The target is a bacterial mRNA interferase of the RelE/StbE family, a group of toxins that cleave messenger RNA.

Target sequence: MPFEILYHPDVKLYDLQNIDKKTREKIKNVIEKRLRVAPQHYGKPLRKTLKGYWKLRVGDYRVVFKISGDEIWILGIIHRKDVY

Starting antibody Fv: VH: QVQLVQSGAEVKKPGASVKVSCKASGYTFTRFVIHWVRQAPGQGLEWMGTINPKNGITNYAQKFQGRVSMTRDTSTSTVYMELSSLRYEDTAVYYCARGNVFREGEPIFPLNRVLGYWGQGTLVTVSS VL: QSVLTQPASVSGSPGQSITISCTGTSSNIGRYNFVSWYQQHPGKAPKLMIYEVSERPSGVSSRFSGSKSGNTASLTISGLQAEDEADYYCFSYDDNNPYVFGGGTKLTVL

A model of the two together, with the target as the first chain:
């Protein structure tokens, strides 16, 4: 049951600007291959004020996303050092 | 605590330029996008643009393209908004604002579209 | 004129509930669940009241709630108090502009 992957414009406007092209392509490939088919298998749910959001680790990056029906919204791509 | 402290009020003539500063403190300056928003007397809020302090990349509202320039100085944790070719209708209070953050047993997540922190505002008056 | 339409004014009596609407299109409110609401008292900077359609930041009274249906987002204030008298703005992403504010609504508490 494939999901449609949608990138929030803020990811393009801000998050991807901080990531080199090679690393962007790697992250996008992992998102498309893993989350499209099994988001709840590869992702981990967030808690408290981020309840309803999910995370996926790709190397040194954390991908934050939300599942809405058959859509997955990518809401953040954040380096692990910047998460602190 | 997060603070955004703006430069003082300015009086300018039509055709001049104004440069408003916004000094950030209480957080890692390069981690969050800064928005500029203005409000003419008796009018609503108007989004002008953003600057990413990490790399200096800007996004401007179409209305201000060609007249606005946003810059930053990472050594002083300060962003600047410069508006050129001033007109009477540019009389307004100019605000800087930063994205919000969530932190509850997890590392912080910036929500750059959610304007949780605002400067005190800078009145710019364009008058003959 | 903003692409997000708000009524110019609304009024209510203390203790009543009121709703402020923010109507957009399928390229903003209708597409994105990322509406925020700002309260502004005269002479003050705006204050975030609601984000992500319906979420309240810490320190904001539970009397404030948000919702969305189709192309319209709504801010509801229950148990109106004198200090709620202020201007209210919605804010959203728009496909044709990165961000837009609604035109604003003046709330009067009678």
């Amino acid at each position: 049951m494939p999901f449609e992957i949608l990138y929030h414009p803020d990811v393009k406007l801000y998050d991807l600007q901080n990531i080199d092209k090679k690393t962007r392509e790697k992250i996008k490939n992992v998102i498309e291959k893993r989350l499209r088919v099994a988001p709840q298998h590869y992702g981990k749910p967030l808690r408290k004020t981020l309840k309803g959001y999910w995370k996926l680790r790709v190397g040194d990056y954390r991908v934050v996303f939300k599942i809405s029906g058959d859509e997955i919204w990518i809401l953040g791509i954040i380096h692990r050092k910047d998460v602190y | 605590q997060v603070q955004l402290v703006q430069s003082g009020a300015e009086v300018k003539k039509p055709g001049a330029s104004v440069k408003v500063s916004c000094k950030a403190s209480g957080y890692t300056f390069t981690r969050f996008v800064i928005h500029w928003v203005r409000q003419a007397p008796g009018q609503g809020l108007e989004w002008m643009g953003t600057i990413n302090p990490k790399n200096g990349i800007t996004n401007y509202a179409q209305k201000f393209q060609g007249r606005v320039s946003m810059t930053r100085d990472t050594s002083t944790s300060t962003v600047y908004m410069e508006l050129s070719s001033l007109r009477y209708e540019d009389t307004a209070v100019y605000y800087c604002a930063r994205g919000n953050v969530f932190r509850e047993g997890e590392p912080i997540f910036p929500l750059n579209r959610v304007l949780g922190y605002w400067g005190q505002g800078t009145l710019v008056t364009v008058s003959s | 004129q903003s692409v997000l339409t708000q009524p110019a004014s609304v009024s209510g009596s203390p203790g009543q509930s009121i709703t402020i609407s923010c109507t957009g299109t399928s390229s903003n409110i209708g597409r994105y669940n990322f509406v925020s609401w700002y309260q502004q008292h005269p002479g003050k900077a705006p204050k975030l009241m609601i984000y992500e359609v319906s979420e309240r930041p810490s320190g904001v009274s539970s009397r404030f709630s948000g919702s969305k249906s189709g192309n319209t987002a709504s801010l509801t204030i229950s148990g109106l108090q004198a200090e709620d008298e202020a201007d209210y703005y919605c804010f959203s992403y728009d496909d044709n502009n990165p961000y837009v504010f609604g035109g604003g609504t003046k709330l009067t508490v009678l």

The site spanned a helical stretch from P9 to N18, a largely hydrophobic surface including L46, L50, V64, W73, L75 and I78, and the C-terminal K81 to Y84. Numbering is sequential along each chain. Antibody residues always carry VH or VL, and unprefixed residues are the target's. Every structure and change in binding here was computed, and none was measured. Each trial made two substitutions in the parent, the best design so far, so neither could be judged alone.

## Trial 1

With VH I57→P and VH R113→T, predicted affinity fell. VH I57 in CDR-H2 had packed against Q17, while VH R113 in CDR-H3 had lain against H8 and formed a salt bridge with D10. The variant could not be placed reliably, but threonine cannot supply that charge pair, and proline may have strained its loop.

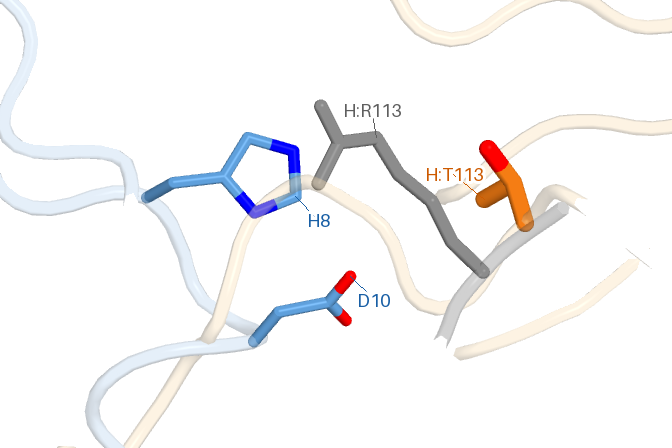
VH R113→T near H8 and D10, overlaid on the parent's pose, with the old side chain gray, the new one orange and target residues blue. These views use one predicted model apiece and draw its polar contacts as dashes; the text goes by what most predictions agree on, which may be fewer bonds.

## Trial 2

VH I57→T with VH N59→M underperformed in silico. VH T57 lay against L13 instead of Q17, and VH M59 reached P9 and L13, where the asparagine had made only glancing contact. The antibody shifted, gaining hydrogen bonds to T49 and K66 but losing packing on L50, D82 and V83, apparently a poor exchange.

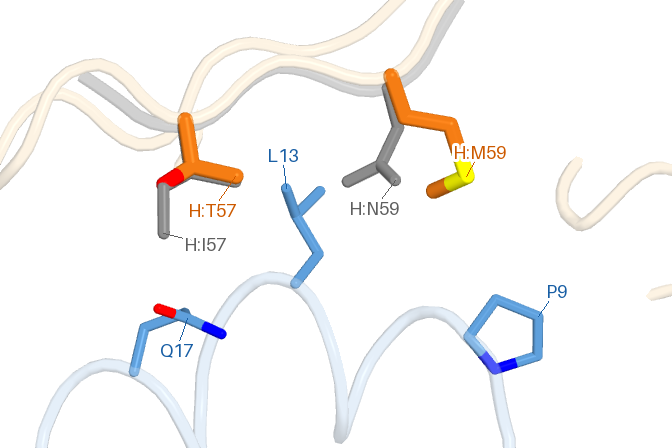
VH N59→M and VH I57→T with P9, L13 and Q17, the parent overlaid on the new pose.

## Trial 3

The modelled interaction got weaker with VH T50→K and VL F34→G. The lysine formed a salt bridge with D10, but glycine gave up the ring that had covered H8 and L75, and VL Y99 lost its hold on Y14. The new charge pair seemingly could not repay the lost aromatic contacts.

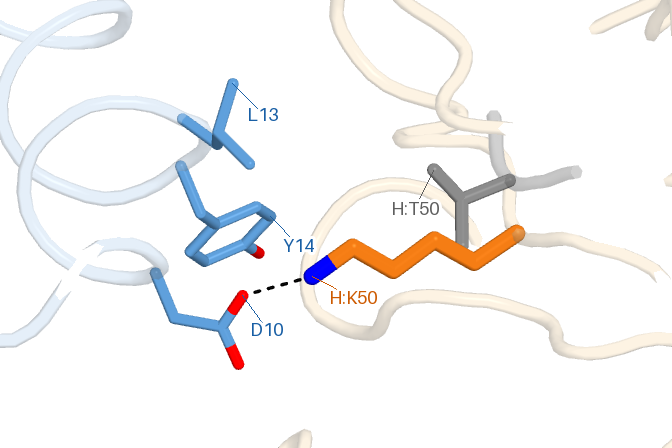
VH T50→K beside D10, L13 and Y14.

## Trial 4

VH T50→V and VL Y32→N were predicted to weaken binding sharply. VH T50 had only grazed Y14, whereas VL Y32 in CDR-L1 had rested on P9 and W73. No dependable pose emerged, though a small amide would be a poor replacement for a ring against those two cyclic side chains.

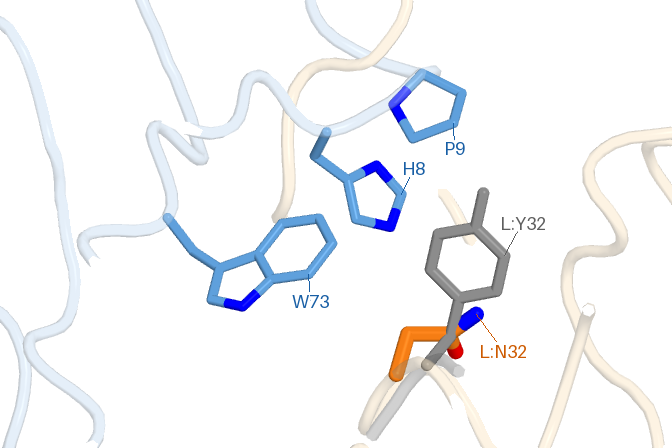
VL Y32→N near H8, P9 and W73, overlaid on the parent's pose.

## Trial 5

Predicted affinity fell steeply with VH N112→Q and VL Y99→V. Both original residues had packed on Y14, and VL Y99 in CDR-L3 had also hydrogen-bonded to D10 and Y14. Valine has neither the reach nor the hydroxyl for that role, a plausible cost, although the variant's placement was too uncertain to confirm it.

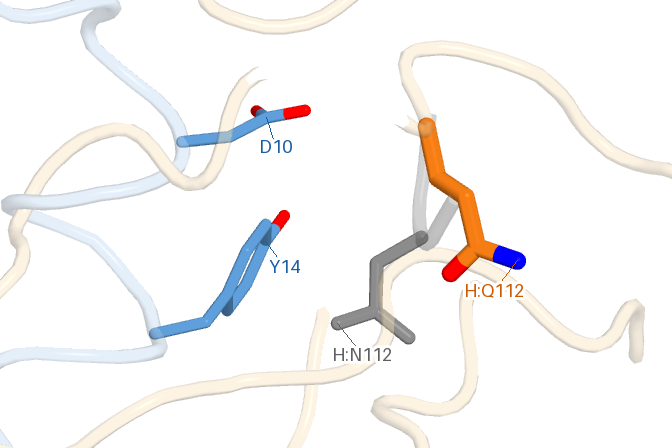
VH N112→Q near D10 and Y14, overlaid on the parent's pose.

## Trial 6

VH E106→W with VL F34→H underperformed badly in silico. VH E106 had held no consistent contact, and VL F34 had covered H8 and L75. Histidine is more polar and may suit the leucine less well, while tryptophan adds considerable bulk to CDR-H3. Without a trustworthy pose, both explanations remained guesses.

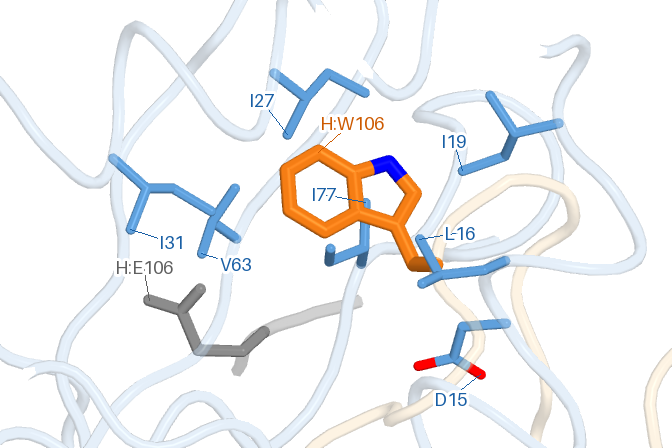
VH E106→W overlaid on the parent's pose, with target residues including D15, L16 and I19.

## Trial 7

VL R31→F and VL Y93→L made the modelled interaction much weaker. The arginine had paired with E71 and leaned on W73, and the tyrosine had packed on P9. The substitutions removed a positive charge and a ring suited to stacking on proline, but the resulting complex could not be modelled with confidence.

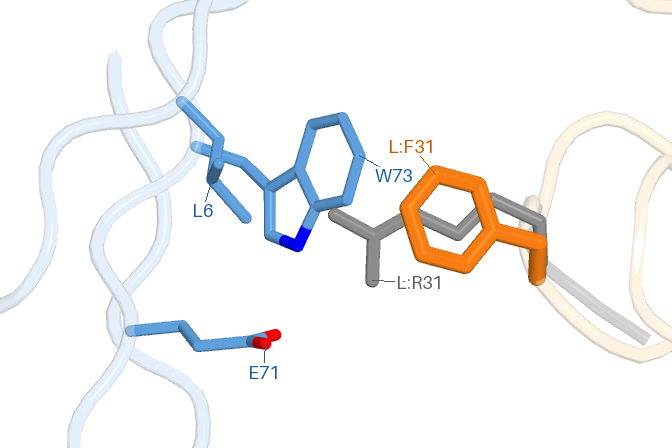
VL R31→F near L6, E71 and W73, overlaid on the parent's pose.

## Trial 8

VH I108→L with VH N112→Y outperformed the starting design in silico. VH L108 kept the backbone hydrogen bond to V83 and packed on that residue instead of Y84. Where the asparagine had touched only Y14, VH Y112 lay against D10, Y14 and D15 and hydrogen-bonded to D15. A long ring with a polar tip plausibly suited this aromatic and acidic helix, even though VH K54 now sat near the like-charged K81. Both substitutions were carried forward.

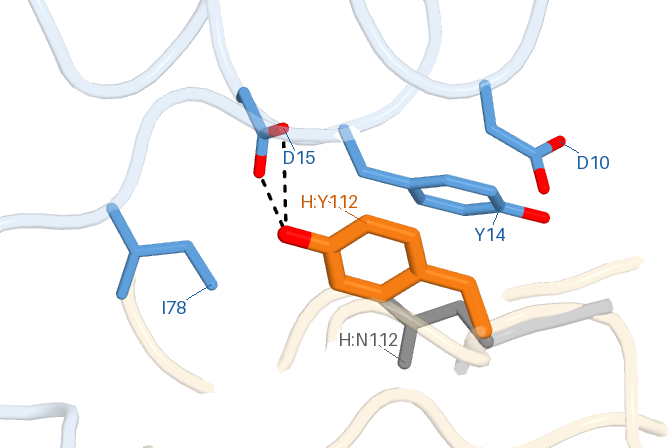
VH N112→Y among D10, Y14, D15 and I78.

## Trial 9

Against the new parent, VH E106→D and VL Y99→R were predicted to weaken binding. VH D106 picked up contact with L50. VL R99 formed a salt bridge with D10, but the tyrosine's packing and hydrogen bond with Y14 were gone, as was the bond from VH N52 to Q17. As in trial 3, extra charge at D10 did not appear to compensate for losses at Y14.

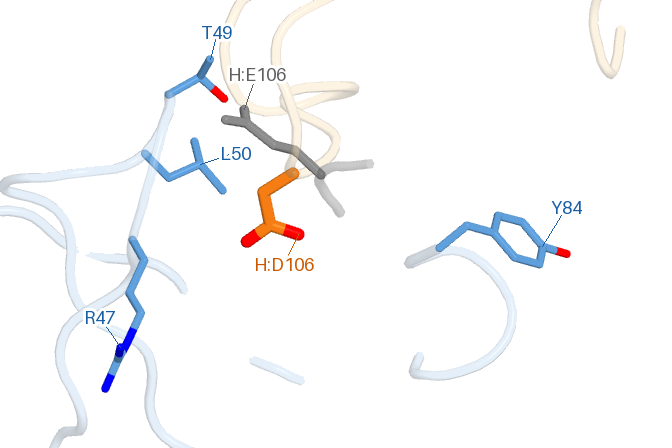
VH E106→D with R47, T49, L50 and Y84.

## Trial 10

Predicted affinity dropped with VH P107→S and VL Y32→F. The proline had packed on Y84, while serine merely brushed L46. VL F32 kept W73 but lost P9. The pose shifted and hydrogen bonds to Y14 and Q17 disappeared, suggesting that these small changes had loosened the fit more widely.

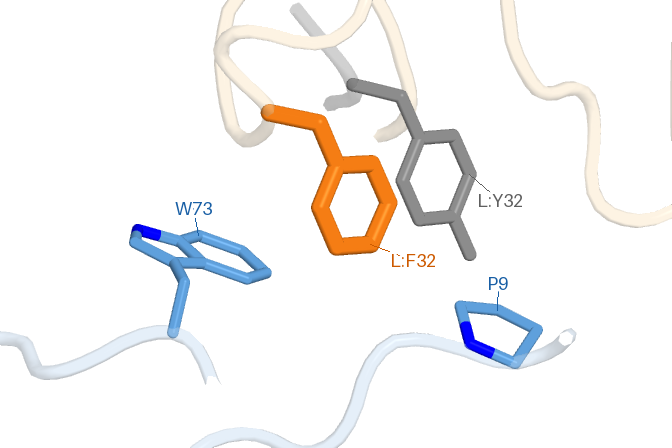
VL Y32→F beside P9 and W73.

## Trial 11

VH I57→V with VL R31→Q underperformed the parent in silico. The antibody adopted a different pose, in which the valine had no lasting contact to replace the isoleucine's packing on Q17. VL Q31 skimmed R47, K48 and T49, where the arginine had skimmed W73. Such light contacts did not explain the rearrangement.

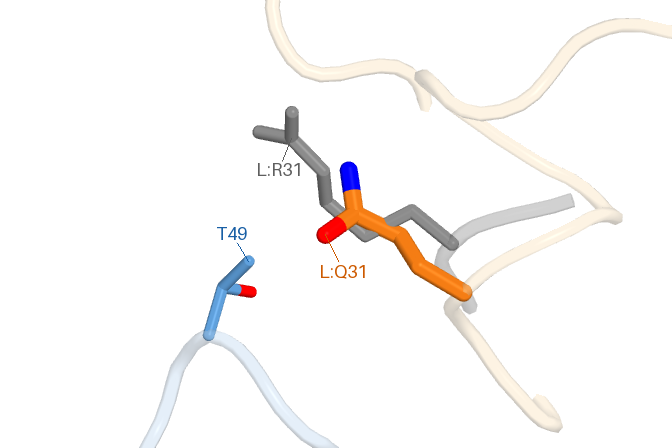
VL R31→Q near T49, with the parent overlaid on the new pose.

## Trial 12

VH P110→M and VL Y99→F weakened the modelled interaction. The pose changed, with methionine packing on L46 and Y53 where proline had only grazed I78. VL F99 made no stable contact, leaving the tyrosine's bonds to D10 and Y14 unreplaced. All three replacements of VL Y99 lacked its hydroxyl, which hinted that this group mattered.

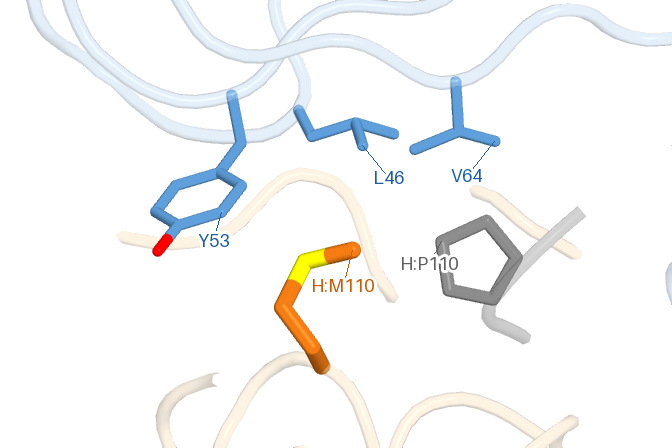
VH P110→M with L46, Y53 and V64, the parent overlaid on the new pose.

## Trial 13

With VH K54→L and VL R31→P, predicted affinity fell a long way. Leucine removed the possible repulsion from K81, but also the salt bridge with D82. VL R31 had made little contact in this parent, so proline may have acted through the shape of CDR-L1. No reliable pose was available to check either idea.

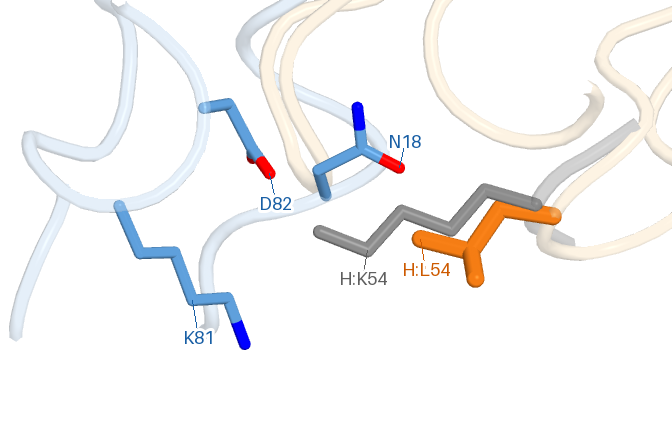
VH K54→L near N18, K81 and D82, overlaid on the parent's pose.

## Trial 14

VH F109→S with VL R31→Y was predicted to weaken binding greatly. VH F109 had packed on L50 and V64, a hydrophobic patch that a small polar serine would probably leave uncovered. VL R31 had been marginal to the interface, yet every variant replacing it had underperformed, so it could not be discounted. The variant's position on the target remained unresolved.

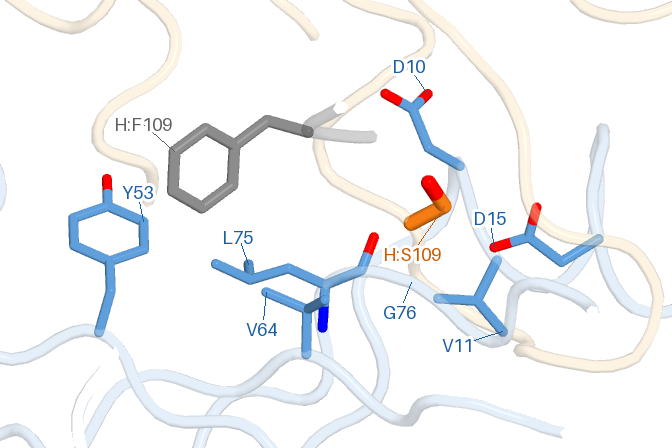
VH F109→S overlaid on the parent's pose, with target residues including Y53, V64 and L75.

## Trial 15

VH P107→I and VH F109→I left predicted affinity about level. VH I107 packed on L46 and L50 in place of Y84, and VH I109 kept L50 and V64 while adding Y53. A hydrogen bond to T49 appeared and one to Q17 was lost. Read alongside trial 14, this suggested that the patch needed hydrophobic bulk more than a ring. The parent was retained.

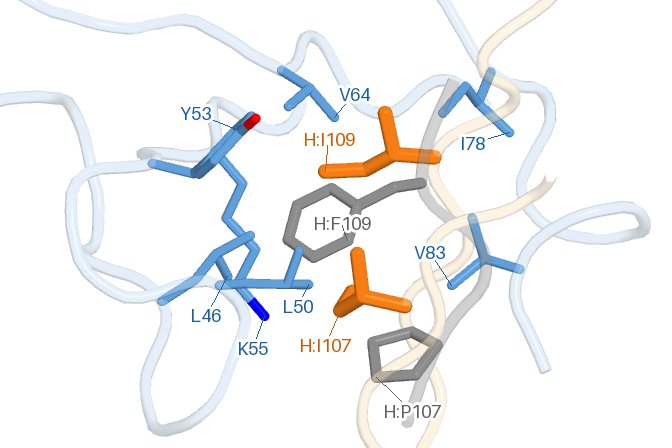
VH F109→I and VH P107→I among L46, L50, Y53 and V64.

## Trial 16

The modelled interaction got stronger with VH P107→E and VH L111→F. The glutamate traded packing on Y84 for contact with V83 and salt bridges to K55 and R62, basic strand residues that proline, serine and isoleucine could not neutralize. VH F111 packed on L50 and Y53, where leucine had made no consistent contact. VH K54 also no longer crowded K81. Any of these could have contributed, and the variant became the parent.

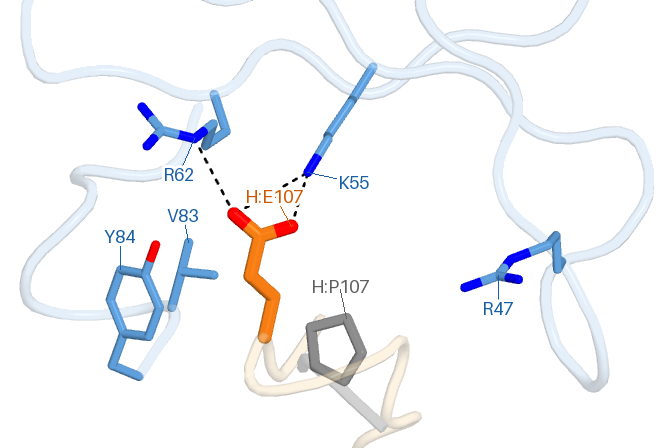
VH P107→E with R47, K55, R62, V83 and Y84.

## Trial 17

VH E104→K with VL F34→Y lowered predicted affinity. The glutamate had packed on L46 and L50 and paired with R47, whereas lysine touched only Y53. VL Y34 kept H8 but lost L75. VH E106 took over the salt bridge to R47, but VH F102 also lost L50, so thinner coverage of the leucines was a plausible cause.

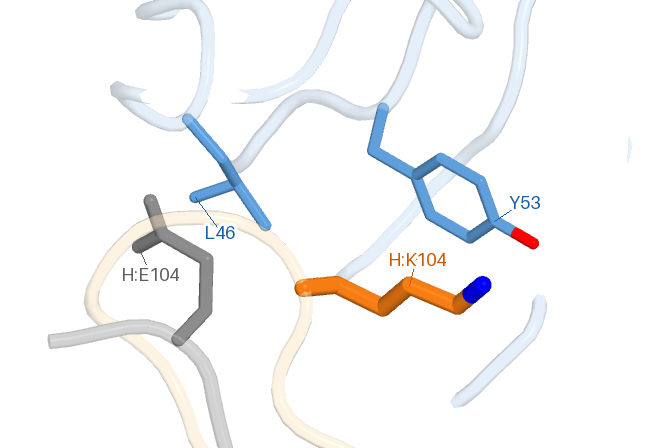
VH E104→K near L46 and Y53, with the parent overlaid on the new pose.

## Trial 18

VH N52→H and VH V101→R were predicted to strengthen binding. The histidine exchanged a hydrogen bond to Q17 for packing on Y14. Valine had made no regular contact, but the longer arginine hydrogen-bonded to the backbone of D82, and VH R31 gained a bond to the backbone of K81. A firmer grip on the C-terminus and another ring against Y14 may both have helped. Both substitutions were kept.

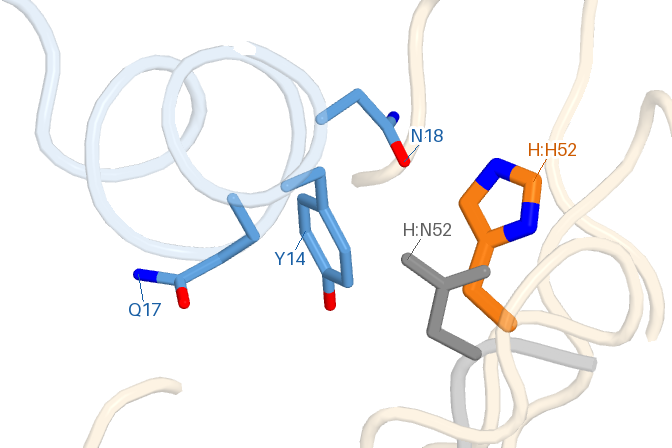
VH N52→H beside Y14, Q17 and N18.

## The best design and what the target favored

The trial 18 design was the best overall, with a confidently modelled interface and predicted affinity far above that of the start. It carried VH N52→H, VH V101→R, VH P107→E, VH I108→L, VH L111→F and VH N112→Y, with VL unchanged.

Final sequence: VH: QVQLVQSGAEVKKPGASVKVSCKASGYTFTRFVIHWVRQAPGQGLEWMGTIHPKNGITNYAQKFQGRVSMTRDTSTSTVYMELSSLRYEDTAVYYCARGNRFREGEELFPFYRVLGYWGQGTLVTVSS VL: QSVLTQPASVSGSPGQSITISCTGTSSNIGRYNFVSWYQQHPGKAPKLMIYEVSERPSGVSSRFSGSKSGNTASLTISGLQAEDEADYYCFSYDDNNPYVFGGGTKLTVL

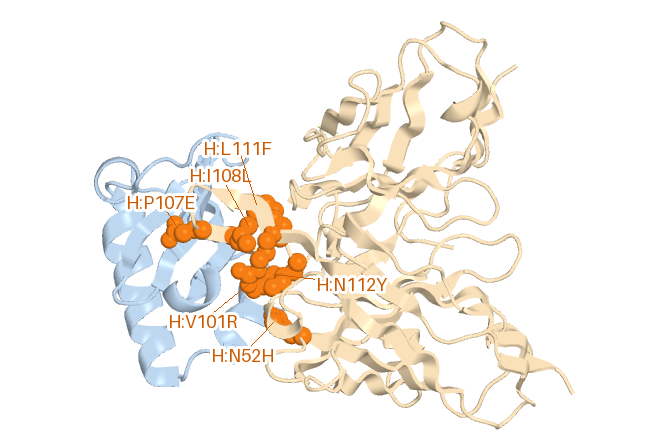
The final complex, with the target pale blue, the antibody pale orange and side chains that differ from the start as orange spheres.

At the helix around D10, Y14 and D15, the predictions favored rings with polar groups, namely VH H52, VH Y112 and VL Y99, supported by the salt bridge from VH R113. On L50, Y53 and V64 they favored large hydrophobic side chains at VH 109 and VH 111, with an acid at VH 107 to meet K55 and R62. The C-terminus was held by VH K54 pairing with D82 and by hydrogen bonds to its backbone from VH R31, VH R101 and VH L108. The aromatics VL Y32, VL F34 and VL Y93 covered H8, P9, W73 and L75.

With the caveat that every substitution had a partner, the predictions argued against replacing those VL rings or VL Y99, putting a small polar residue at VH 109, removing the charges at VH 54 and VH 113, or buying another salt bridge to D10 at the cost of Y14. They also favored leaving VH I57 and VL R31 alone, modest as their contacts were.